A glutamine stands out at this site on a bacterial phasin family protein: a polar side chain set between a proline and a methionine, on a mostly helical surface that mixes hydrophobic and positively charged residues.

The target sequence is: MATPNPSEAELAFNNEVLECASYYQISSSAIANMNAPQMQAVGDRLLNSSKQAVSLAQQYQSKEDVESKLSEIKEKQLASLPNSKSLGSLMGKYKVSCKTLLAAPQKRLDYWIMATM

The starting design, an 85-residue minibinder, is: NPNLTPEEREALALGEKVLKAIKAGKVEILSRSVVKGVVSYIVRIDGERYVIASTGYLAKLFDDDDFEYYVIPIELAKEMIKALQ

Co-folded model of the target and the binder:
Amino acid sequence: MATPNPSEAELAFNNEVLECASYYQISSSAIANMNAPQMQAVGDRLLNSSKQAVSLAQQYQSKEDVESKLSEIKEKQLASLPNSKSLGSLMGKYKVSCKTLLAAPQKRLDYWIMATM
Amino acid sequence: NPNLTPEEREALALGEKVLKAIKAGKVEILSRSVVKGVVSYIVRIDGERYVIASTGYLAKLFDDDDFEYYVIPIELAKEMIKALQ
């Protein structure tokens, strides 16, 4: 249901949504690298949250544009880490805000509509 | 250790605290797994749940699929597992 010309608010919302998708993908990979089978359910839920975020973004941008933006964001987030095993800064920035966003995405879009008027 | 990042210091401090609680017998073992040579435990200490993996990881589990994970020295993880066995 992508639109051919998303609004400024929709683009700002999608940027935050895709930051969450990337955070969830990076977190799921970190969990997988633990090689602890008891964490598999946590990793799976993180990956599912990423898929949910991607689906939200695809309401406003094409699959191709979402994939391109997600890749760019993921590269930036990985570059921000002090090493490939350390997630502290990403978790501090995204864990709570992304949970809030996915729980009430329209509320966050409404914020951006107001902020870009 | 002056070469540790703040995140590494936090992980070590938590790991040493967890190890001390295990050695003091202040631990409830909730689960143990051995898969492809990796030993892991879920334990409860003071109402908090932790995952300890022989590969050098420690995770703190919260409600709602929430977690914090830490990389710790493999020898510290092995010492924890030895104390749990």

The binder meets that glutamine, Gln38, and its surroundings mainly through beta strands. All structures and changes in binding here are predicted, not measured. Every mutation is in the binder, and each candidate is built on the running best and compared with it.

## Candidate 1: A53I

Binder Ala53, on strand 3, only grazes target Met34. Introducing A53I greatly increases predicted affinity, and this candidate becomes the running best. The isoleucine rests against target Met34 and Ala36, probably filling hydrophobic space that a methyl group leaves open. The gain comes even though binder Asp65 loses its salt bridge to target Arg45.

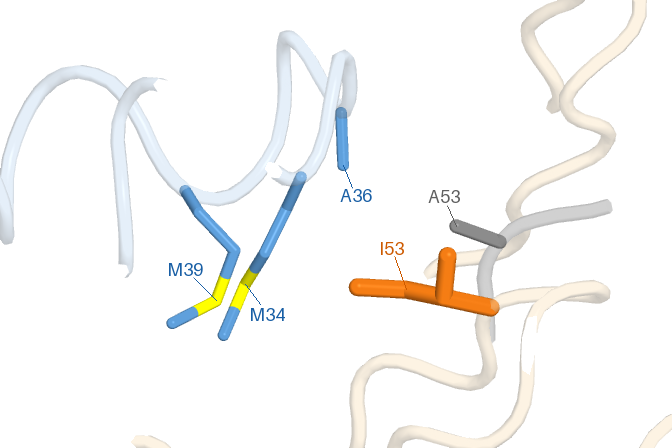
A53I beside target Met34, Ala36 and Met39, with the old side chain in gray, the new one in orange and the target's residues in blue. Each close-up shows one of several predicted models, with close polar atoms joined by dashes; only those that persist from model to model count as bonds in the text.

## Candidate 2: S33T

Binder Ser33, on strand 1, lies against target Pro37. Taken on its own, S33T appears to strongly disfavor binding in the model, so serine stays. The threonine touches and hydrogen-bonds to target Gln38 instead, while binder Val51 loses contact with that glutamine and binder Leu61 with target Met39. The branched side chain may be disturbing the surrounding fit by more than a hydrogen bond can repay.

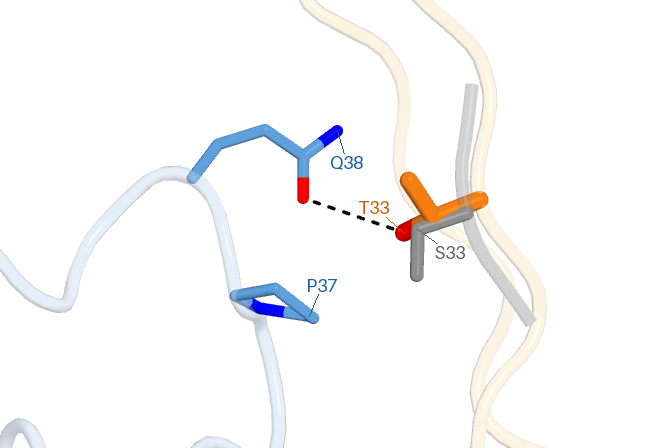
S33T with target Pro37 and Gln38.

## Candidate 3: F67P

Binder Phe67, on strand 5, sits among target Ile31, Val42 and Leu46 and makes a backbone hydrogen bond to target Lys95. Benchmarked against the running best, the F67P variant ranks far lower for predicted binding and is dropped. Of those contacts, proline keeps only Val42. Its small ring cannot span the same hydrophobic patch, and it constrains the backbone and lacks an amide hydrogen, so both side chain and strand probably suffer.

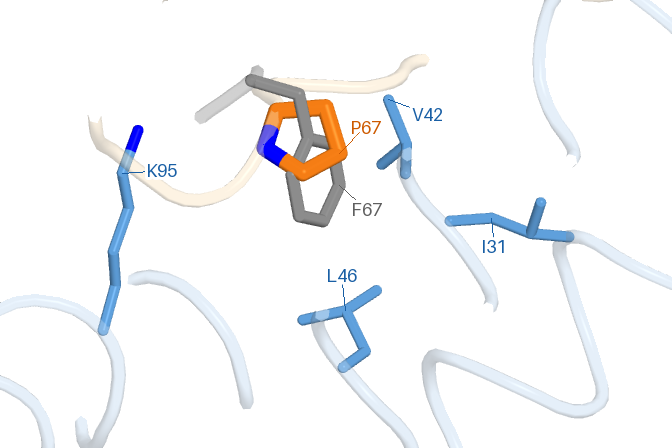
F67P with target Ile31, Val42, Leu46 and Lys95.

## Candidate 4: V38N

Binder Val38, on strand 2, contacts target Asn35. Introducing V38N leaves predicted affinity about unchanged, and the mutation is not kept. The asparagine only brushes target Met34 and Asn35. Loosening this contact costs little, which suggests that the valine contributes little to begin with.

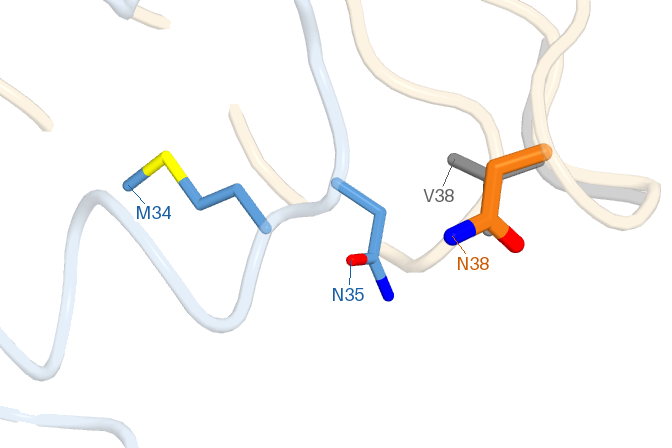
V38N with target Met34 and Asn35.

## Candidate 5: V35H, Y57M and V71H

Binder Val35 touches target Pro37, binder Tyr57 lies against target Met34 and Lys85, and binder Val71 also meets that lysine. Taken together, V35H, Y57M and V71H are predicted to disfavor binding, and none is carried forward.

Binder His35 reaches target Asn35 as well as Pro37, and binder His71 adds a hydrogen bond to the backbone of target Lys85. The new Met57 keeps target Met34 but loses the lysine. Removing the tyrosine ring could be the cost, but with three simultaneous mutations the blame cannot be assigned.

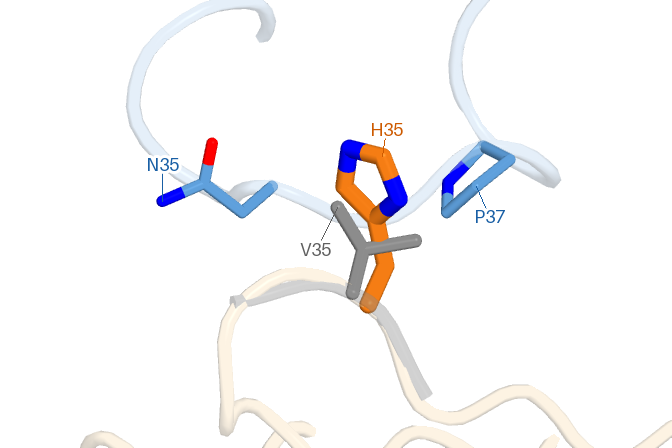
V35H with target Asn35 and Pro37.

## Candidate 6: Y57W

Binder Tyr57, on strand 4, spans target Met34 and Lys85. Against the running best, the Y57W variant ranks far lower for predicted binding, so tyrosine remains. The prediction gives no reliable placement for this variant, leaving no new contacts to interpret. The larger indole may not fit where the tyrosine does, though that is a guess.

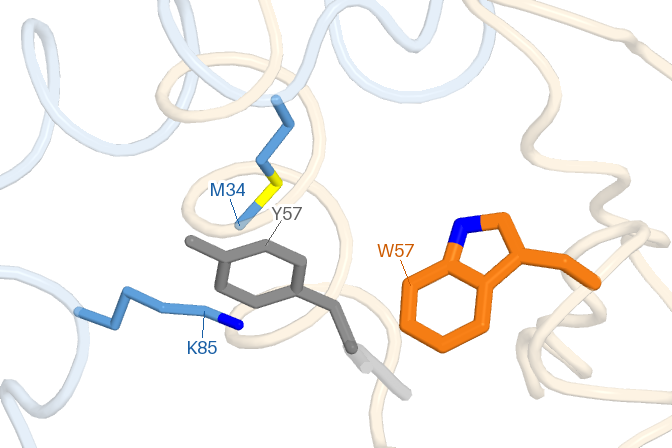
Y57W with target Met34 and Lys85, the variant laid onto the earlier design's pose.

## Candidate 7: V38I, D65G and Y69L

Binder Val38 touches target Asn35. On strand 5, binder Asp65 lies against target Ala41 and Val42, while binder Tyr69 contacts target Ile31, Met34 and Leu87 and hydrogen-bonds to the backbone of target Lys85. Introducing V38I, D65G and Y69L increases predicted affinity, and all three enter the running best.

The new Ile38 keeps target Asn35, the new Gly65 makes a backbone hydrogen bond to target Arg45, and the new Leu69 settles against target Met34 and Met91. Binder Asp64 also gains a salt bridge to target Lys99. Leucine may suit the flexible methionines, and glycine may let the backbone approach the arginine, but the credit belongs to the set.

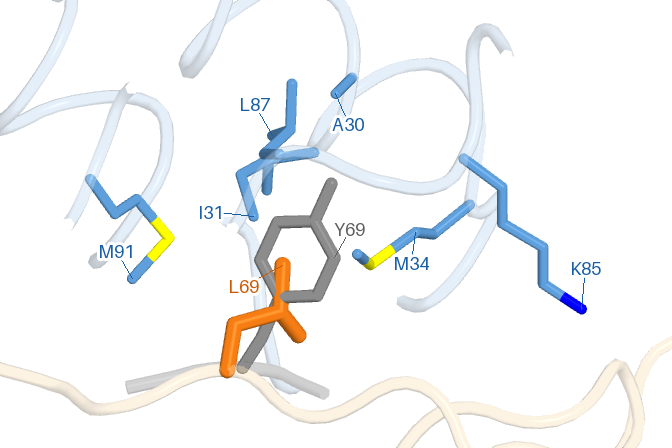
Y69L with target Ala30, Ile31, Met34, Lys85, Leu87 and Met91.

## Candidate 8: F67Y

Binder Phe67 now contacts target Val42, Leu46, Met91 and Lys95, still with its backbone hydrogen bond to the lysine. On its own, F67Y appears binding-neutral in the model, and phenylalanine stays. Tyrosine reproduces the same contacts. Together with the proline result, this suggests that the ring and backbone do the work, while the hydroxyl is merely tolerated.

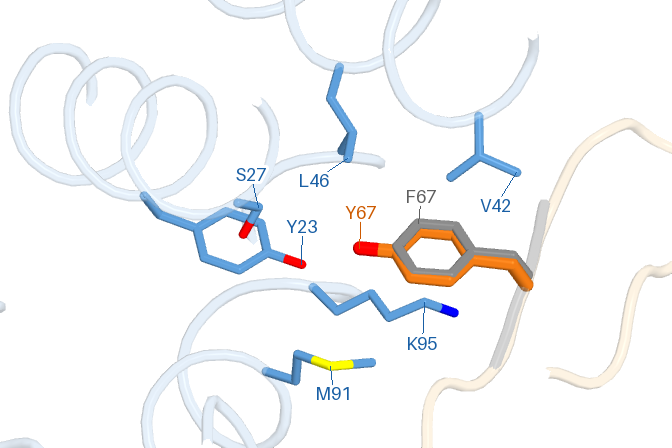
F67Y with target Tyr23, Ser27, Val42, Leu46, Met91 and Lys95.

## Candidate 9: D66M

Binder Asp66, on strand 5, forms salt bridges with target Lys95 and Lys99. Benchmarked against the running best, the D66M variant ranks much lower for predicted binding and is set aside. Methionine still touches both lysines but cannot pair with their charges, which is the likely cause. Binder Val51 also loses contact with target Gln38.

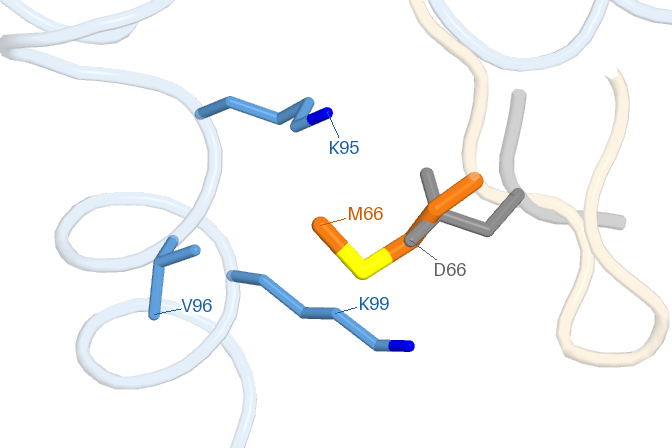
D66M with target Lys95, Val96 and Lys99.

## Candidate 10: I42L

Binder Ile42, on strand 2, leans against target Gln38. Introducing I42L raises predicted affinity, making this the running best. Leucine keeps the glutamine contact, and nearby binder Ser40 gains one with target Ala36. Since the two side chains are isomers, shape is the likely explanation: moving the branch away from the backbone may let this strand seat more closely.

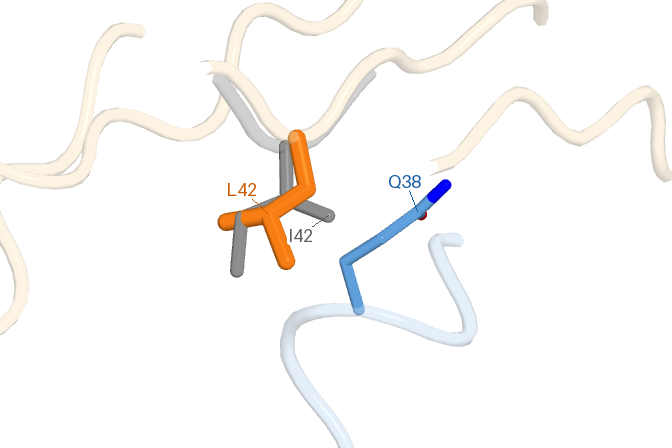
I42L with target Gln38.

## Candidate 11: K36D

Binder Lys36 sits in a loop, just within reach of target Asn35. Taken alone, K36D is predicted to be binding-neutral and is not adopted. Aspartate makes the same glancing contact, and elsewhere binder Glu7 picks up target Gly88. Indifference to a charge reversal suggests that this loop position lies outside the working interface.

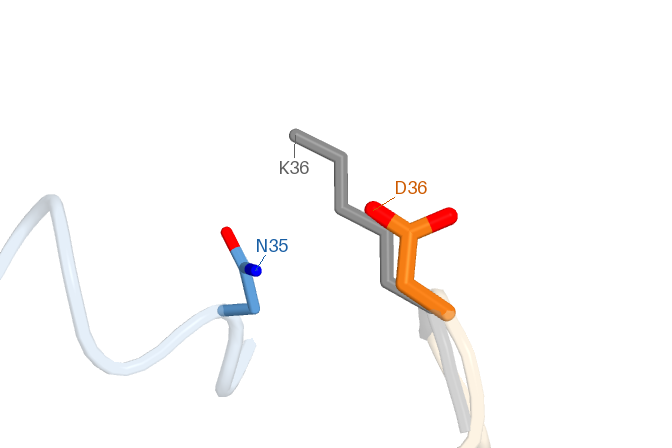
K36D with target Asn35.

## Candidate 12: S31A

Binder Ser31, on strand 1, hydrogen-bonds to target Gln38. Compared with the running best, the S31A variant ranks about equally for predicted binding, and serine is retained. Alanine hardly reaches the glutamine, binder Ser40 loses its backbone hydrogen bond to it, and binder Asp66 loses its salt bridge to target Lys99. The contacts do not explain why this costs so little, although a surface hydrogen bond often just replaces one to water.

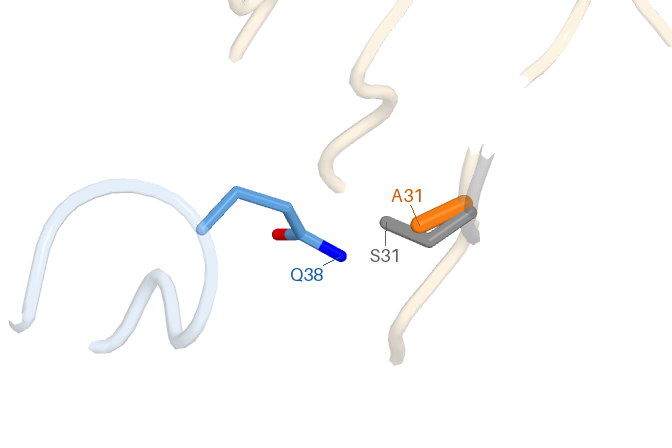
S31A with target Gln38.

## Candidate 13: V71E

Binder Val71, on strand 5, rests against target Lys85. Introducing V71E leaves computed affinity essentially unchanged, so valine stays. The glutamate forms no salt bridge with the lysine. It instead touches target Ser86 and hydrogen-bonds to the backbone of target Leu87, apparently an even trade.

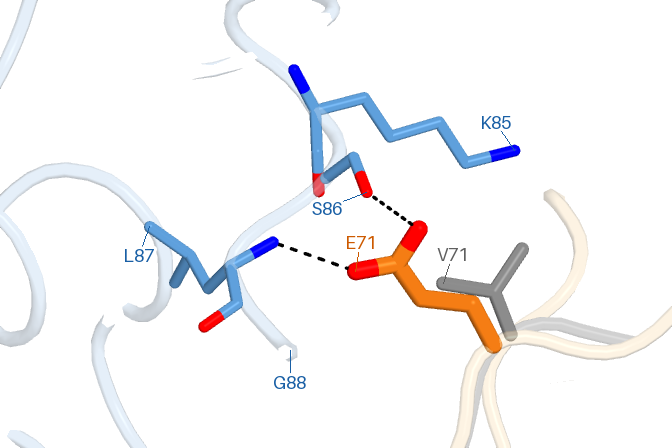
V71E with target Lys85, Ser86, Leu87 and Gly88.

## Candidate 14: E7Y

Binder Glu7, on helix 1, makes only marginal contact with target Gly88. By itself, E7Y appears to strongly disfavor modelled binding and is discarded. The tyrosine lies across target Gly88, Met91 and Gly92, and binder Phe67 gains target Arg45. However, binder Ser40 and Asp64 lose their backbone hydrogen bonds to target Gln38 and Arg45 respectively, and binder Tyr57 parts from target Lys85. The ring may act as a wedge that shifts the rest of the binder.

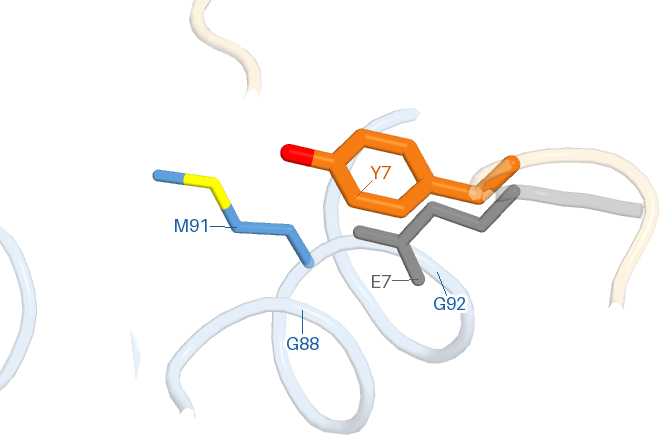
E7Y with target Gly88, Met91 and Gly92, the old binder laid onto the new pose.

## Candidate 15: D66W

Binder Asp66 is still paired with the charges of target Lys95 and Lys99. Set against the running best, the D66W variant ranks far lower for predicted binding and is not kept. Tryptophan contacts the lysines without salt bridges, while binder Thr55 and Tyr57 lose interactions with target Lys85, and binder Phe67 loses target Met91. As with methionine, the missing negative charge is the probable cause, perhaps compounded here by bulk.

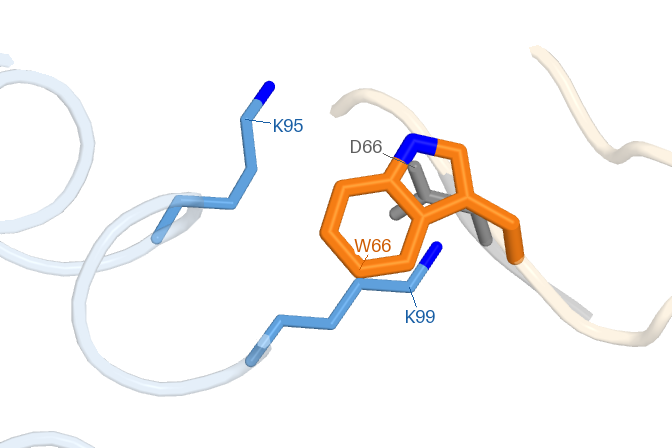
D66W with target Lys95 and Lys99.

## Candidate 16: L61Y

Binder Leu61, on strand 4, skims target Gln38, Met39 and Val42. Introducing L61Y decreases predicted affinity, so leucine remains. Tyrosine makes fuller contact with target Met39 and Val42 and hydrogen-bonds to the backbone of target Gln38. Meanwhile, binder Ser40 loses target Ala36, binder Asp64 loses its backbone hydrogen bond to target Arg45, and binder Asp66 loses its salt bridge to target Lys99. Making room for the ring seems to cost more than its local contacts return.

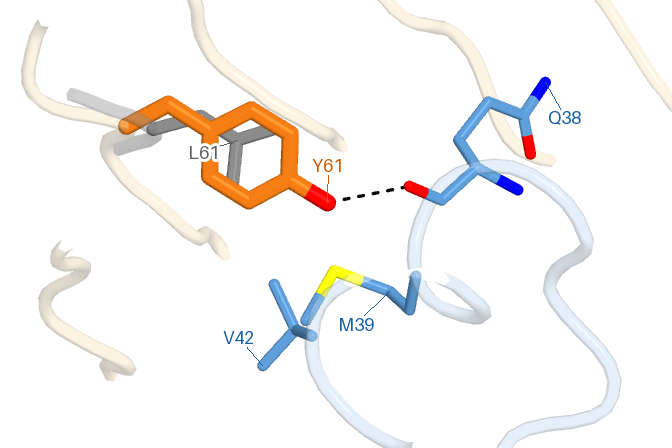
L61Y with target Gln38, Met39 and Val42.

## What the predictions favor

The best design overall is candidate 10, which carries V38I, I42L, A53I, D65G and Y69L. It ranks far above the start for predicted binding, and its interface is modelled with confidence.

Its sequence is: NPNLTPEEREALALGEKVLKAIKAGKVEILSRSVVKGIVSYLVRIDGERYVIISTGYLAKLFDDGDFELYVIPIELAKEMIKALQ

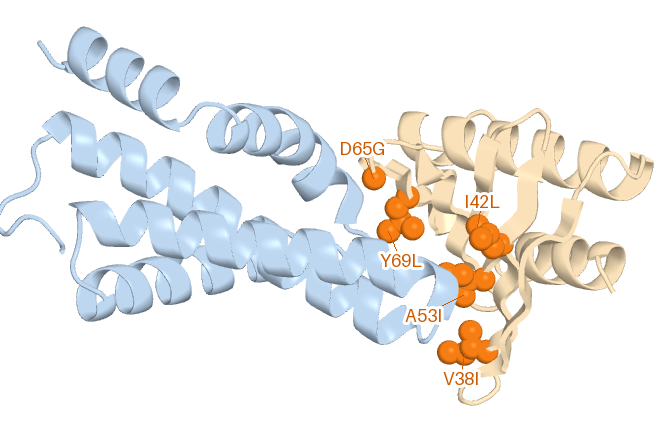
The whole final complex, with the target in pale blue, the binder in pale orange and the side chains that differ from the start as orange spheres.

For the target's hydrophobic surface, the predictions favor well-fitted nonpolar side chains: isoleucine at binder position 53 against target Met34 and Ala36, and phenylalanine or tyrosine at binder position 67 against target Val42, Leu46 and Met91. Binder Tyr57 is worth keeping across target Met34 and Lys85. Binder Ile38, Gly65 and Leu69 are supported only as a group.

Among the polar contacts, the predictions favor aspartate at binder position 66, facing target Lys95 and Lys99. Around target Gln38, small differences in shape count, with serine preferred to threonine at binder position 33 and leucine to isoleucine at 42. Binder positions 31, 36 and 71 look more forgiving.

The things to avoid in the binder are proline at 67, a hydrophobic replacement for the charge at 66, and larger aromatic side chains at 7, 57 or 61. At 7 and 61, the added ring makes new contacts while others are lost across the interface, and predicted binding falls.